Interviewer: The target is a DinB-like domain-containing protein from Spirosoma rhododendri: MDPLRHPIGTWQPQESYTLADIKQLVDQIRTLPDVYALVLADATPNDLQKQYRPGSWTVRQLIHHVADIHMLHFMRLKNALVNPGTPGILVDMDGWAALNEAQNAPVTDSLTMLKGIHQRIAFLAGSLQPEDLAVSYYHPIRQRDLTIPQALSMTVWHGEHHLAHIRLAMQSA

The starting design is a 77-residue minibinder: MITSEELLAEIEAAIAAQPPPPDDDEDEELLRDPEVLVRAFEAYAADPDDPVARISYRQLAQIYVARGPVKGMPRPR

Co-folded model of the target and the binder:
Amino acid sequence: MDPLRHPIGTWQPQESYTLADIKQLVDQIRTLPDVYALVLADATPNDLQKQYRPGSWTVRQLIHHVADIHMLHFMRLKNALVNPGTPGILVDMDGWAALNEAQNAPVTDSLTMLKGIHQRIAFLAGSLQPEDLAVSYYHPIRQRDLTIPQALSMTVWHGEHHLAHIRLAMQSA
Amino acid sequence: MITSEELLAEIEAAIAAQPPPPDDDEDEELLRDPEVLVRAFEAYAADPDDPVARISYRQLAQIYVARGPVKGMPRPR
């Protein structure tokens, strides 16, 4: 497995989650945007154009992608709770990242968006009842059901995955 | 109607013609597995009235079409 492409490995959900596991996930979700903001606080325009490998997205594209995908993750959570078992919403991630907006918009816009989205995910997840933990939605790309705790773990993993990419890119010359 | 085998061959050809993606998300790696769209098509063909199968195939097919033509790919209803 290429450490530049998969710096923290693959998403490894548990089959079941305790309430303590969920509290851990919620704490991670709450803090992750602040870690992104800290890592990017002193990024220069040249830093934002860096890549973690030849041909990858830039740092700027990565932060916009994370905000976009976690917006979708939040929508999937709400839909699962309201309409269990429905398919998760998909977007063309590469198409979105190729837009002029994704390549040129200020990173502070997506840092602000990510903070707001994560606060709302954390509130929703922190208010789950025991019967909510088996609620699921169908993920059409992964072709499996994801329970609410599994979906939360995917948000945490995805945020850590691209944070590792940003750190790698920022270390390059 | 295109068979699963014919669809697989067309998806493989379409993917082979594309440049390597800039995206290292696991979802993108799965999208470049032709069996993902084929399995979604097979589920849809087996029960076109199942909204999970129909909506899932529709969303996947739209992504593949946006990235390049897949000869003979059925349009979901």

What does the site look like?

Designer: The binder's loop and the start of helix 2 run past the target's Arg5, Arg53, Trp57 and a cluster of histidines. Binder helices 2 to 4 cover target residues Pro87, Leu90 and Tyr138 to Gln143, with the acidic Asp92 and Asp94 nearby. All structures and binding changes here are predictions, not measurements.

Interviewer: What comes of p.Asp25Thr/p.Val52Leu? The binder's Asp25 hydrogen-bonds to target His65, His158 and His162, while Val52 rests on target Pro87 and Tyr138.

Designer: Predicted affinity is essentially unchanged, so the start remains the running best. Leu52 keeps the same partners, but Thr25 only grazes the histidines. The contacts don't explain why losing those bonds appears to cost so little.

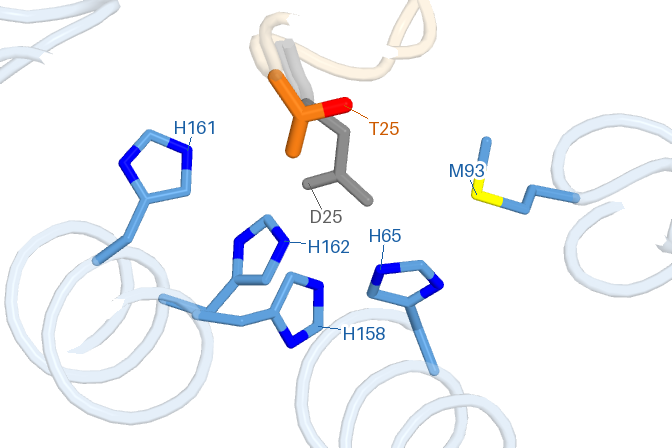
p.Asp25Thr near target His65, His158 and His162, with the old side chain gray, the new one orange and target residues blue. These views use one predicted model apiece and draw its polar contacts as dashes; the text follows the consensus of the predictions, so the two can differ.

Interviewer: And p.Glu29Phe/p.Ala40Ile/p.Arg67Met? Glu29 hydrogen-bonds to the target's His6, Ala40 brushes its Gln143, and Arg67 forms salt bridges with its Asp92 and Asp94.

Designer: That is computed to be highly unfavorable, and no reliable binding arrangement emerges. Replacing two charged contacts with greasy side chains is a plausible cause, though no swap can be singled out.

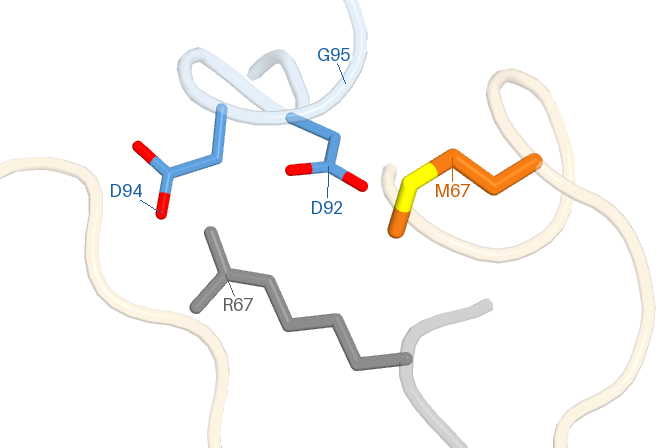
p.Arg67Met laid onto the earlier design's pose, beside target Asp92 and Asp94.

Interviewer: Take p.Glu26Asp/p.Ala40Lys/p.Ile55Ala. Glu26 touches target Thr10, Trp11 and Trp157 and pairs with Arg142; Ala40 is by target Gln143, and Ile55 lies on target Pro87.

Designer: Predicted affinity decreases sharply. Asp26 keeps its partners and adds target His6, Lys40 bonds to the target's Ile141 backbone, and Ala55 still meets Pro87. However, binder Glu29, Val36 and Leu60 each lose a contact, so the cost may be spread across the interface.

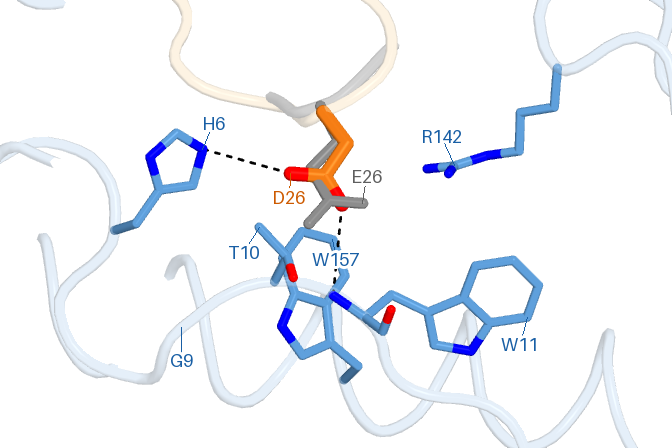
p.Glu26Asp among target His6, Thr10, Trp11, Arg142 and Trp157.

Interviewer: What about p.Val52Phe/p.Gln59Arg? Val52 sits on target Pro87 and Tyr138, and Gln59 hydrogen-bonds to the target backbone at Gly88 and Leu90.

Designer: The mutant is computed to be very unfavorable, and the binder shifts. Phe52 moves to target Pro140 and Ile141, Arg59 pairs with target Asp92, and binder Ile55 leaves Pro87. The larger side chains probably dislodge helix 4.

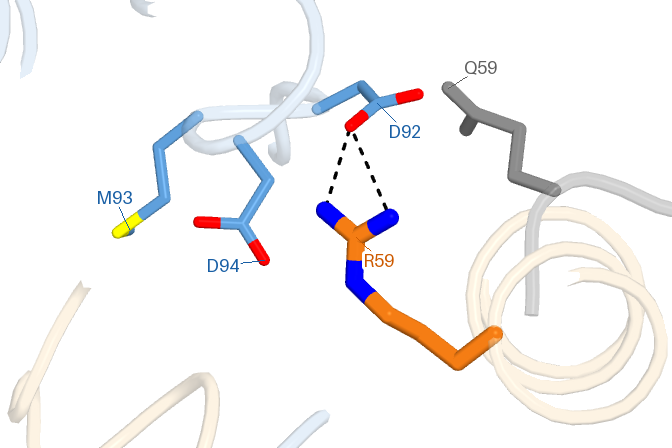
p.Gln59Arg near target Asp92, with the old binder laid onto the new pose.

Interviewer: How does p.Pro22Trp/p.Gln59Gly fare? Pro22 nestles against target Ser56 and Trp57, and Gln59 holds that Gly88 and Leu90 backbone.

Designer: Predicted affinity decreases. Trp22 retains a backbone bond to Trp57, but its ring meets target Gly55 instead. Gly59 has no side chain to reach the target backbone, and glycine also tends to weaken helices, so either swap could contribute.

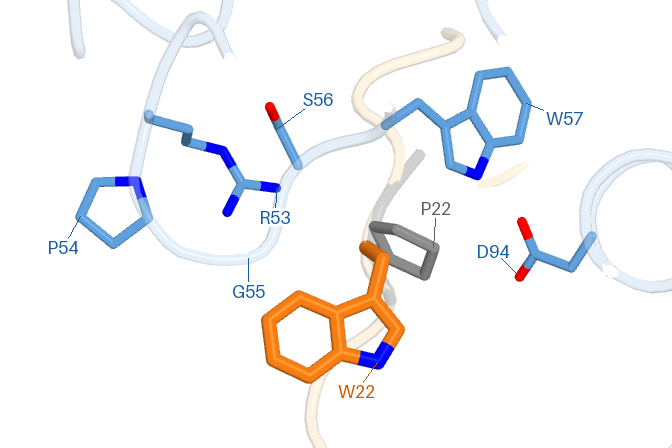
p.Pro22Trp beside target Gly55, Ser56 and Trp57.

Interviewer: Consider p.Pro21Ser/p.Asp23Ser. Pro21's backbone bonds to target Arg53, while Asp23 lies against target Trp57, close to the like-charged Asp94.

Designer: Predicted affinity increases, and this becomes the running best. The Arg53 and Trp57 contacts survive, both serines hydrogen-bond to Asp94, and Ser23's backbone bonds to target Tyr52. Trading repulsion for hydrogen bonds may help, even though binder Arg67 lets go of Asp94.

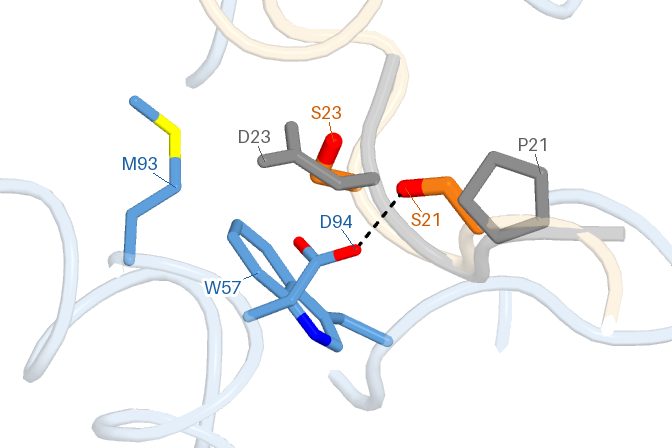
p.Asp23Ser and p.Pro21Ser near target Trp57 and Asp94.

Interviewer: From there, what does p.Ser23Val/p.Glu28Ser/p.Arg32Asn do? Ser23 contacts target Tyr52, Trp57 and Asp94. In helix 2, Glu28 sits against Asp94 and Arg32 now forms a salt bridge with it.

Designer: The combination is computed to be unfavorable. Val23 keeps only Trp57, Ser28 hardly reaches the target, and Asn32 has no lasting contact. Losing two partners for Asp94 may outweigh removing a repulsive acid.

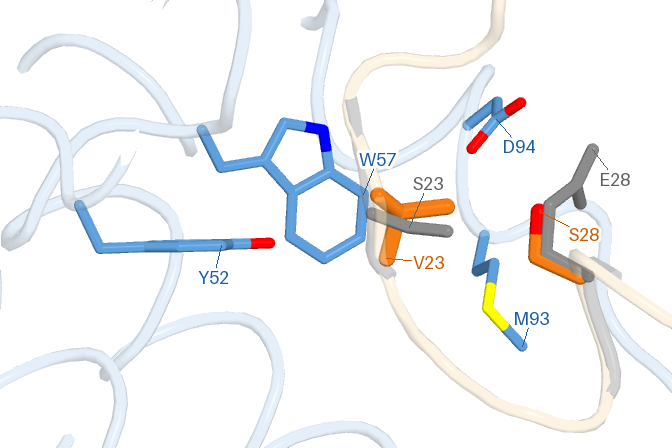
p.Ser23Val and p.Glu28Ser near target Tyr52, Trp57 and Asp94.

Interviewer: And p.Glu28Leu/p.Leu31Ala/p.Val36Leu? Glu28 adjoins target Asp94, Leu31 touches target Ile141, and Val36's backbone bonds to target Gln143.

Designer: Predicted affinity decreases steeply. All keep those partners, and Leu36 adds Ile141, but binder Ser23 loses its hydrogen bonds. Leucine cannot satisfy Asp94's charge, and alanine offers Ile141 less surface; both might matter.

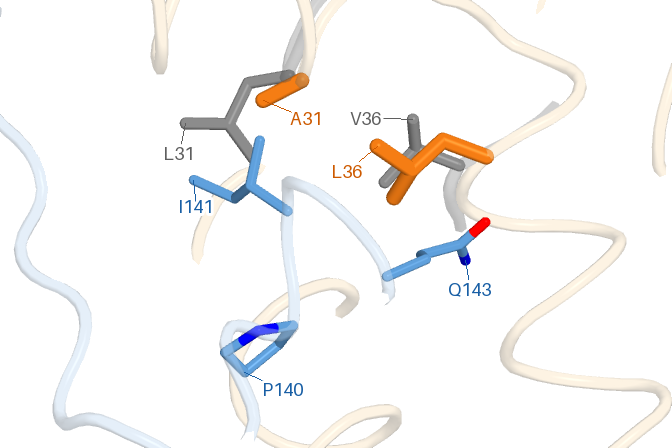
p.Val36Leu and p.Leu31Ala by target Ile141 and Gln143.

Interviewer: What happens with p.Leu31Trp/p.Leu60Trp? Leu31 meets target Ile141, and Leu60 lies on target Leu90 and Pro140.

Designer: There is a large decrease in predicted affinity. Trp31 spans Leu90 and Ile141, while Trp60 abandons both its partners for Ile141. This hydrophobic patch may lack room for two such large rings.

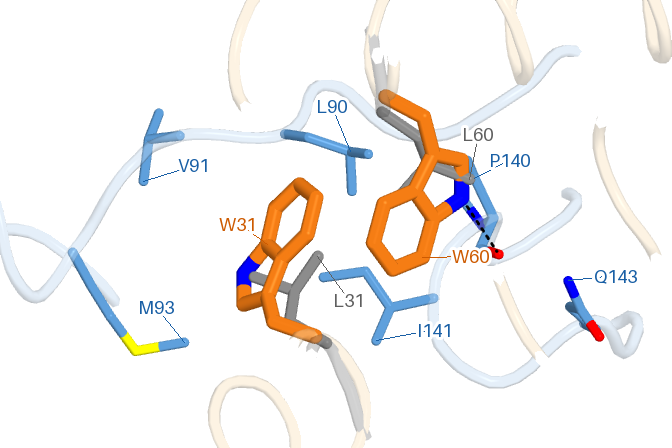
p.Leu60Trp and p.Leu31Trp around target Leu90, Pro140 and Ile141.

Interviewer: How about p.Glu28Asp/p.Ser56Glu? Glu28 is beside target Asp94, and the binder's Ser56 touches target Pro140.

Designer: Together they are computed to be strongly unfavorable. Glu56 gains a hydrogen bond to target Tyr138, but Asp28 remains near Asp94's negative charge, and binder Ser23 again loses its bonds. Placing a charge against the largely nonpolar Pro140 patch could be costly.

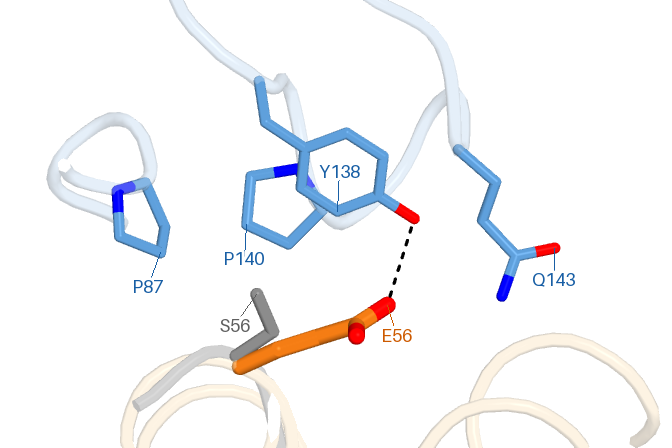
p.Ser56Glu beside target Tyr138 and Pro140.

Interviewer: Take p.Ser23Tyr/p.Asp24Ile/p.Glu26Asp. Ser23 contacts target Tyr52, Trp57 and Asp94; Asp24 pairs with target Arg5 and Arg53; Glu26 pairs with target Arg142.

Designer: Predicted affinity decreases greatly, and the pose changes. Tyr23 leans on Trp57 and Asp94, and Ile24 keeps just a backbone bond to Arg5. Binder Asp25 takes over the Arg5 salt bridge while Asp26 moves to target His65 and His158. The acidic stretch seems to slip by one residue, perhaps to replace Asp24.

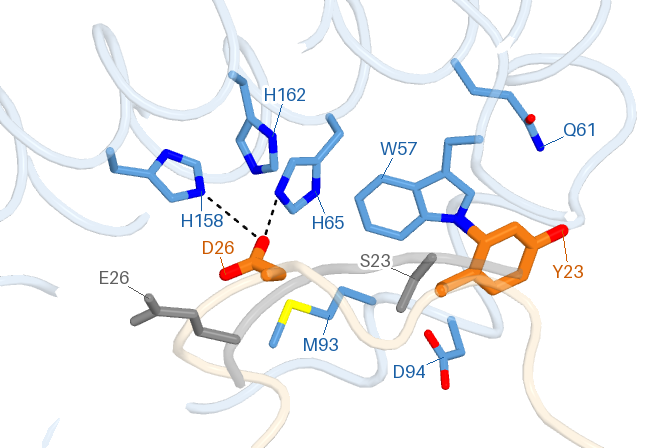
p.Glu26Asp and p.Ser23Tyr near target Trp57, His65, Asp94 and His158, with the old binder laid onto the new pose.

Interviewer: What of p.Asp27Ile/p.Arg67Tyr? Asp27 contacts target His139 and Ile141 and pairs with Arg142, while Arg67 pairs with target Asp92.

Designer: The result is computed to be highly unfavorable, with no trustworthy placement of the binder. Neither replacement can form a salt bridge, which probably matters, but their effects can't be separated.

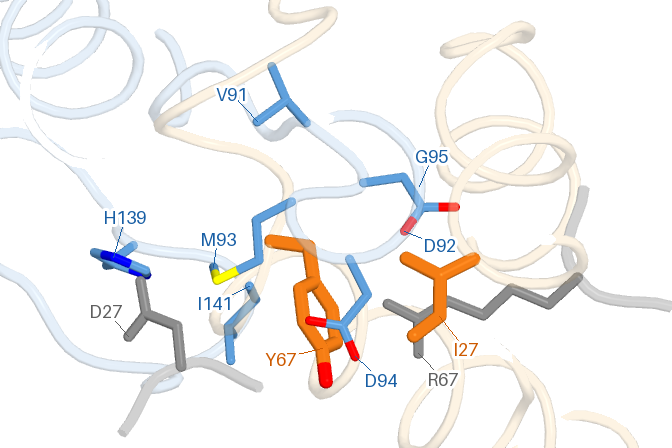
p.Asp27Ile and p.Arg67Tyr laid onto the earlier design's pose, near target Asp92, His139 and Ile141.

Interviewer: And p.Ser23Asn/p.Arg32Val? Both old residues engage target Asp94, and Ser23 also contacts target Tyr52 and Trp57.

Designer: Here predicted affinity decreases. Asn23 holds Trp57 and Asp94 but not Tyr52, and Val32 makes no persistent contact. Both mutants lacking Arg32 fare worse, suggesting its charge helps, though both also alter position 23.

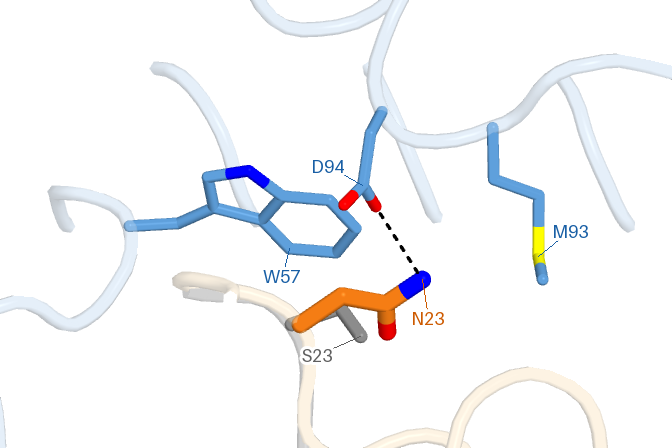
p.Ser23Asn by target Trp57 and Asp94.

Interviewer: What does p.Glu28Gln/p.Ala40Val/p.Leu60Tyr give? Glu28 adjoins target Asp94, Ala40 skims target Gln143, and Leu60 covers target Leu90 and Pro140.

Designer: It gives a major decrease in predicted affinity. Gln28 hydrogen-bonds to Asp94 and the nearby target backbone, and Val40 rests on Gln143. But Tyr60 leaves its partners for target Ile141, as tryptophan does, hinting that large aromatics fit poorly there.

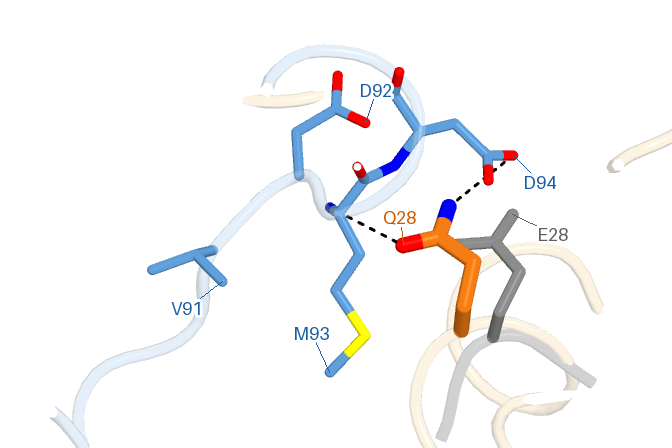
p.Glu28Gln near target Met93 and Asp94.

Interviewer: Consider p.Ala9Arg/p.Ile11Val/p.Tyr57Phe. Ala9 and Ile11 are in the binder's helix 1, Tyr57 is in its helix 4, and none has a consistent target contact.

Designer: This is computed to be favorable and becomes the running best. The new side chains also stay off the target, though binder Val36 now touches target Ile141. The contacts don't really explain the gain; a subtle change in the binder's own fold is possible.

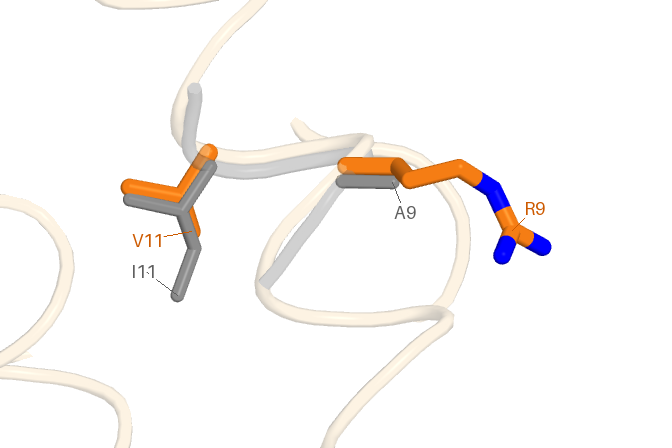
p.Ala9Arg and p.Ile11Val, with no target residue near enough to draw.

Interviewer: On that background, what about p.Ser21Pro/p.Ser23Asp/p.Asp27Glu? Ser21 bonds to target Arg53 and Asp94, Ser23 contacts target Tyr52 and Trp57, and Asp27 meets target His139, Ile141 and Arg142.

Designer: Predicted affinity holds about level, so the running best stands. Glu27 keeps all its partners. Pro21 and Asp23 restore their original contacts, including the repulsion, and binder Arg67 replaces Arg32 as Asp94's salt-bridge partner. The serines therefore look dispensable in this setting, unless Glu27 compensates.

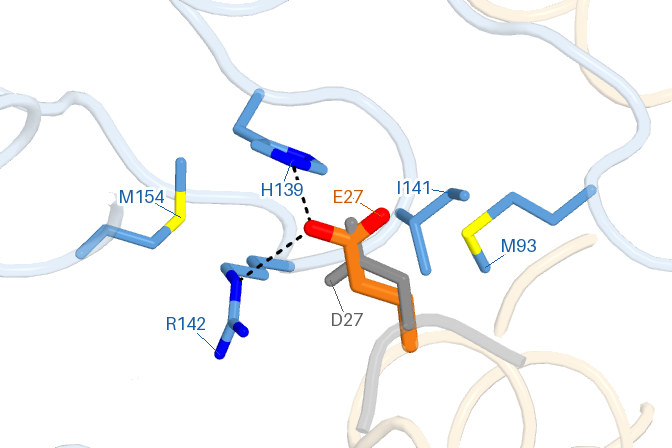
p.Asp27Glu beside target His139, Ile141 and Arg142.

Interviewer: And p.Ser21Pro/p.Asp27Glu/p.Arg67Lys? Ser21 and Asp27 start with those same contacts, and Arg67 pairs with target Asp92.

Designer: Predicted affinity decreases dramatically. Lys67 keeps the salt bridge and Glu27 its partners, but Pro21 disengages and binder Pro22 leaves target Ser56 and Trp57 to Asp24. Since Pro21 and Glu27 are tolerated in the previous mutant, suspicion falls on Lys67 or on combining them with Ser23.

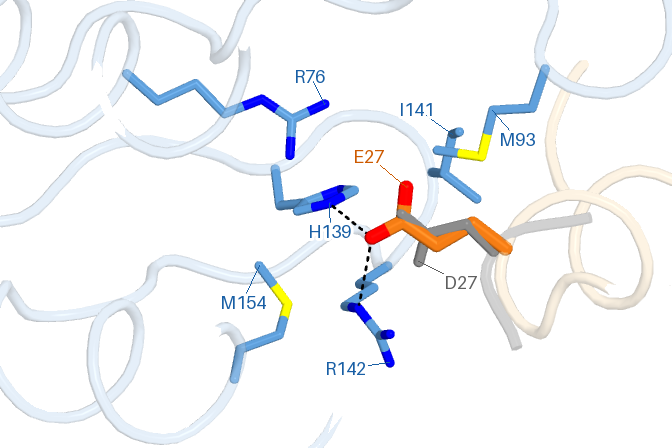
p.Asp27Glu among target Met93, His139, Ile141 and Arg142.

Interviewer: Which design is best overall?

Designer: The one carrying p.Ala9Arg/p.Ile11Val/p.Pro21Ser/p.Asp23Ser/p.Tyr57Phe. Its predicted affinity is far above the start's, and its interface is modelled with confidence: MITSEELLREVEAAIAAQPPSPSDDEDEELLRDPEVLVRAFEAYAADPDDPVARISFRQLAQIYVARGPVKGMPRPR

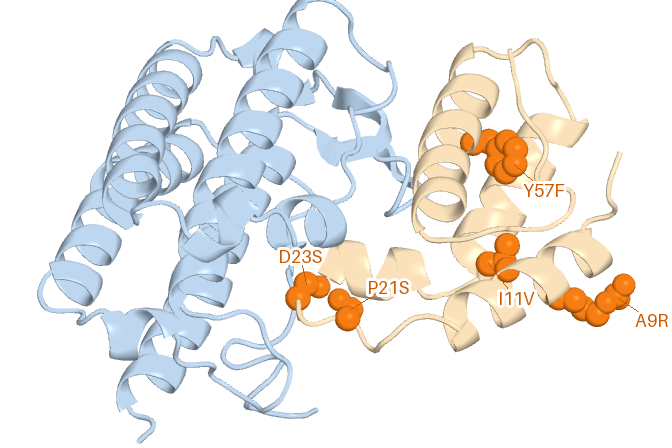
The final complex, with the target pale blue, the binder pale orange and side chains differing from the start as orange spheres.

Interviewer: What does this target want from a binder?

Designer: The predictions favor a loop with Pro22 against target Trp57, followed by acids: Asp24 for target Arg5 and Arg53, and Glu26 plus aspartate or glutamate at 27 for target Arg142. Binder Asp25 meets the histidines, though threonine appears tolerable. The target's Asp92 and Asp94 seem best served by the binder's Arg67 and Arg32, with serines at 21 and 23 helpful in at least one setting.

On helix 4, they favor Gln59 for the target backbone and aliphatic side chains at 52, 55, 60 and 63 over target Pro87, Leu90 and Pro140, with a small residue at 56. They disfavor large aromatics on that patch and greasy replacements for salt-bridging residues. Because every mutant combines swaps, these preferences for individual positions remain inferences.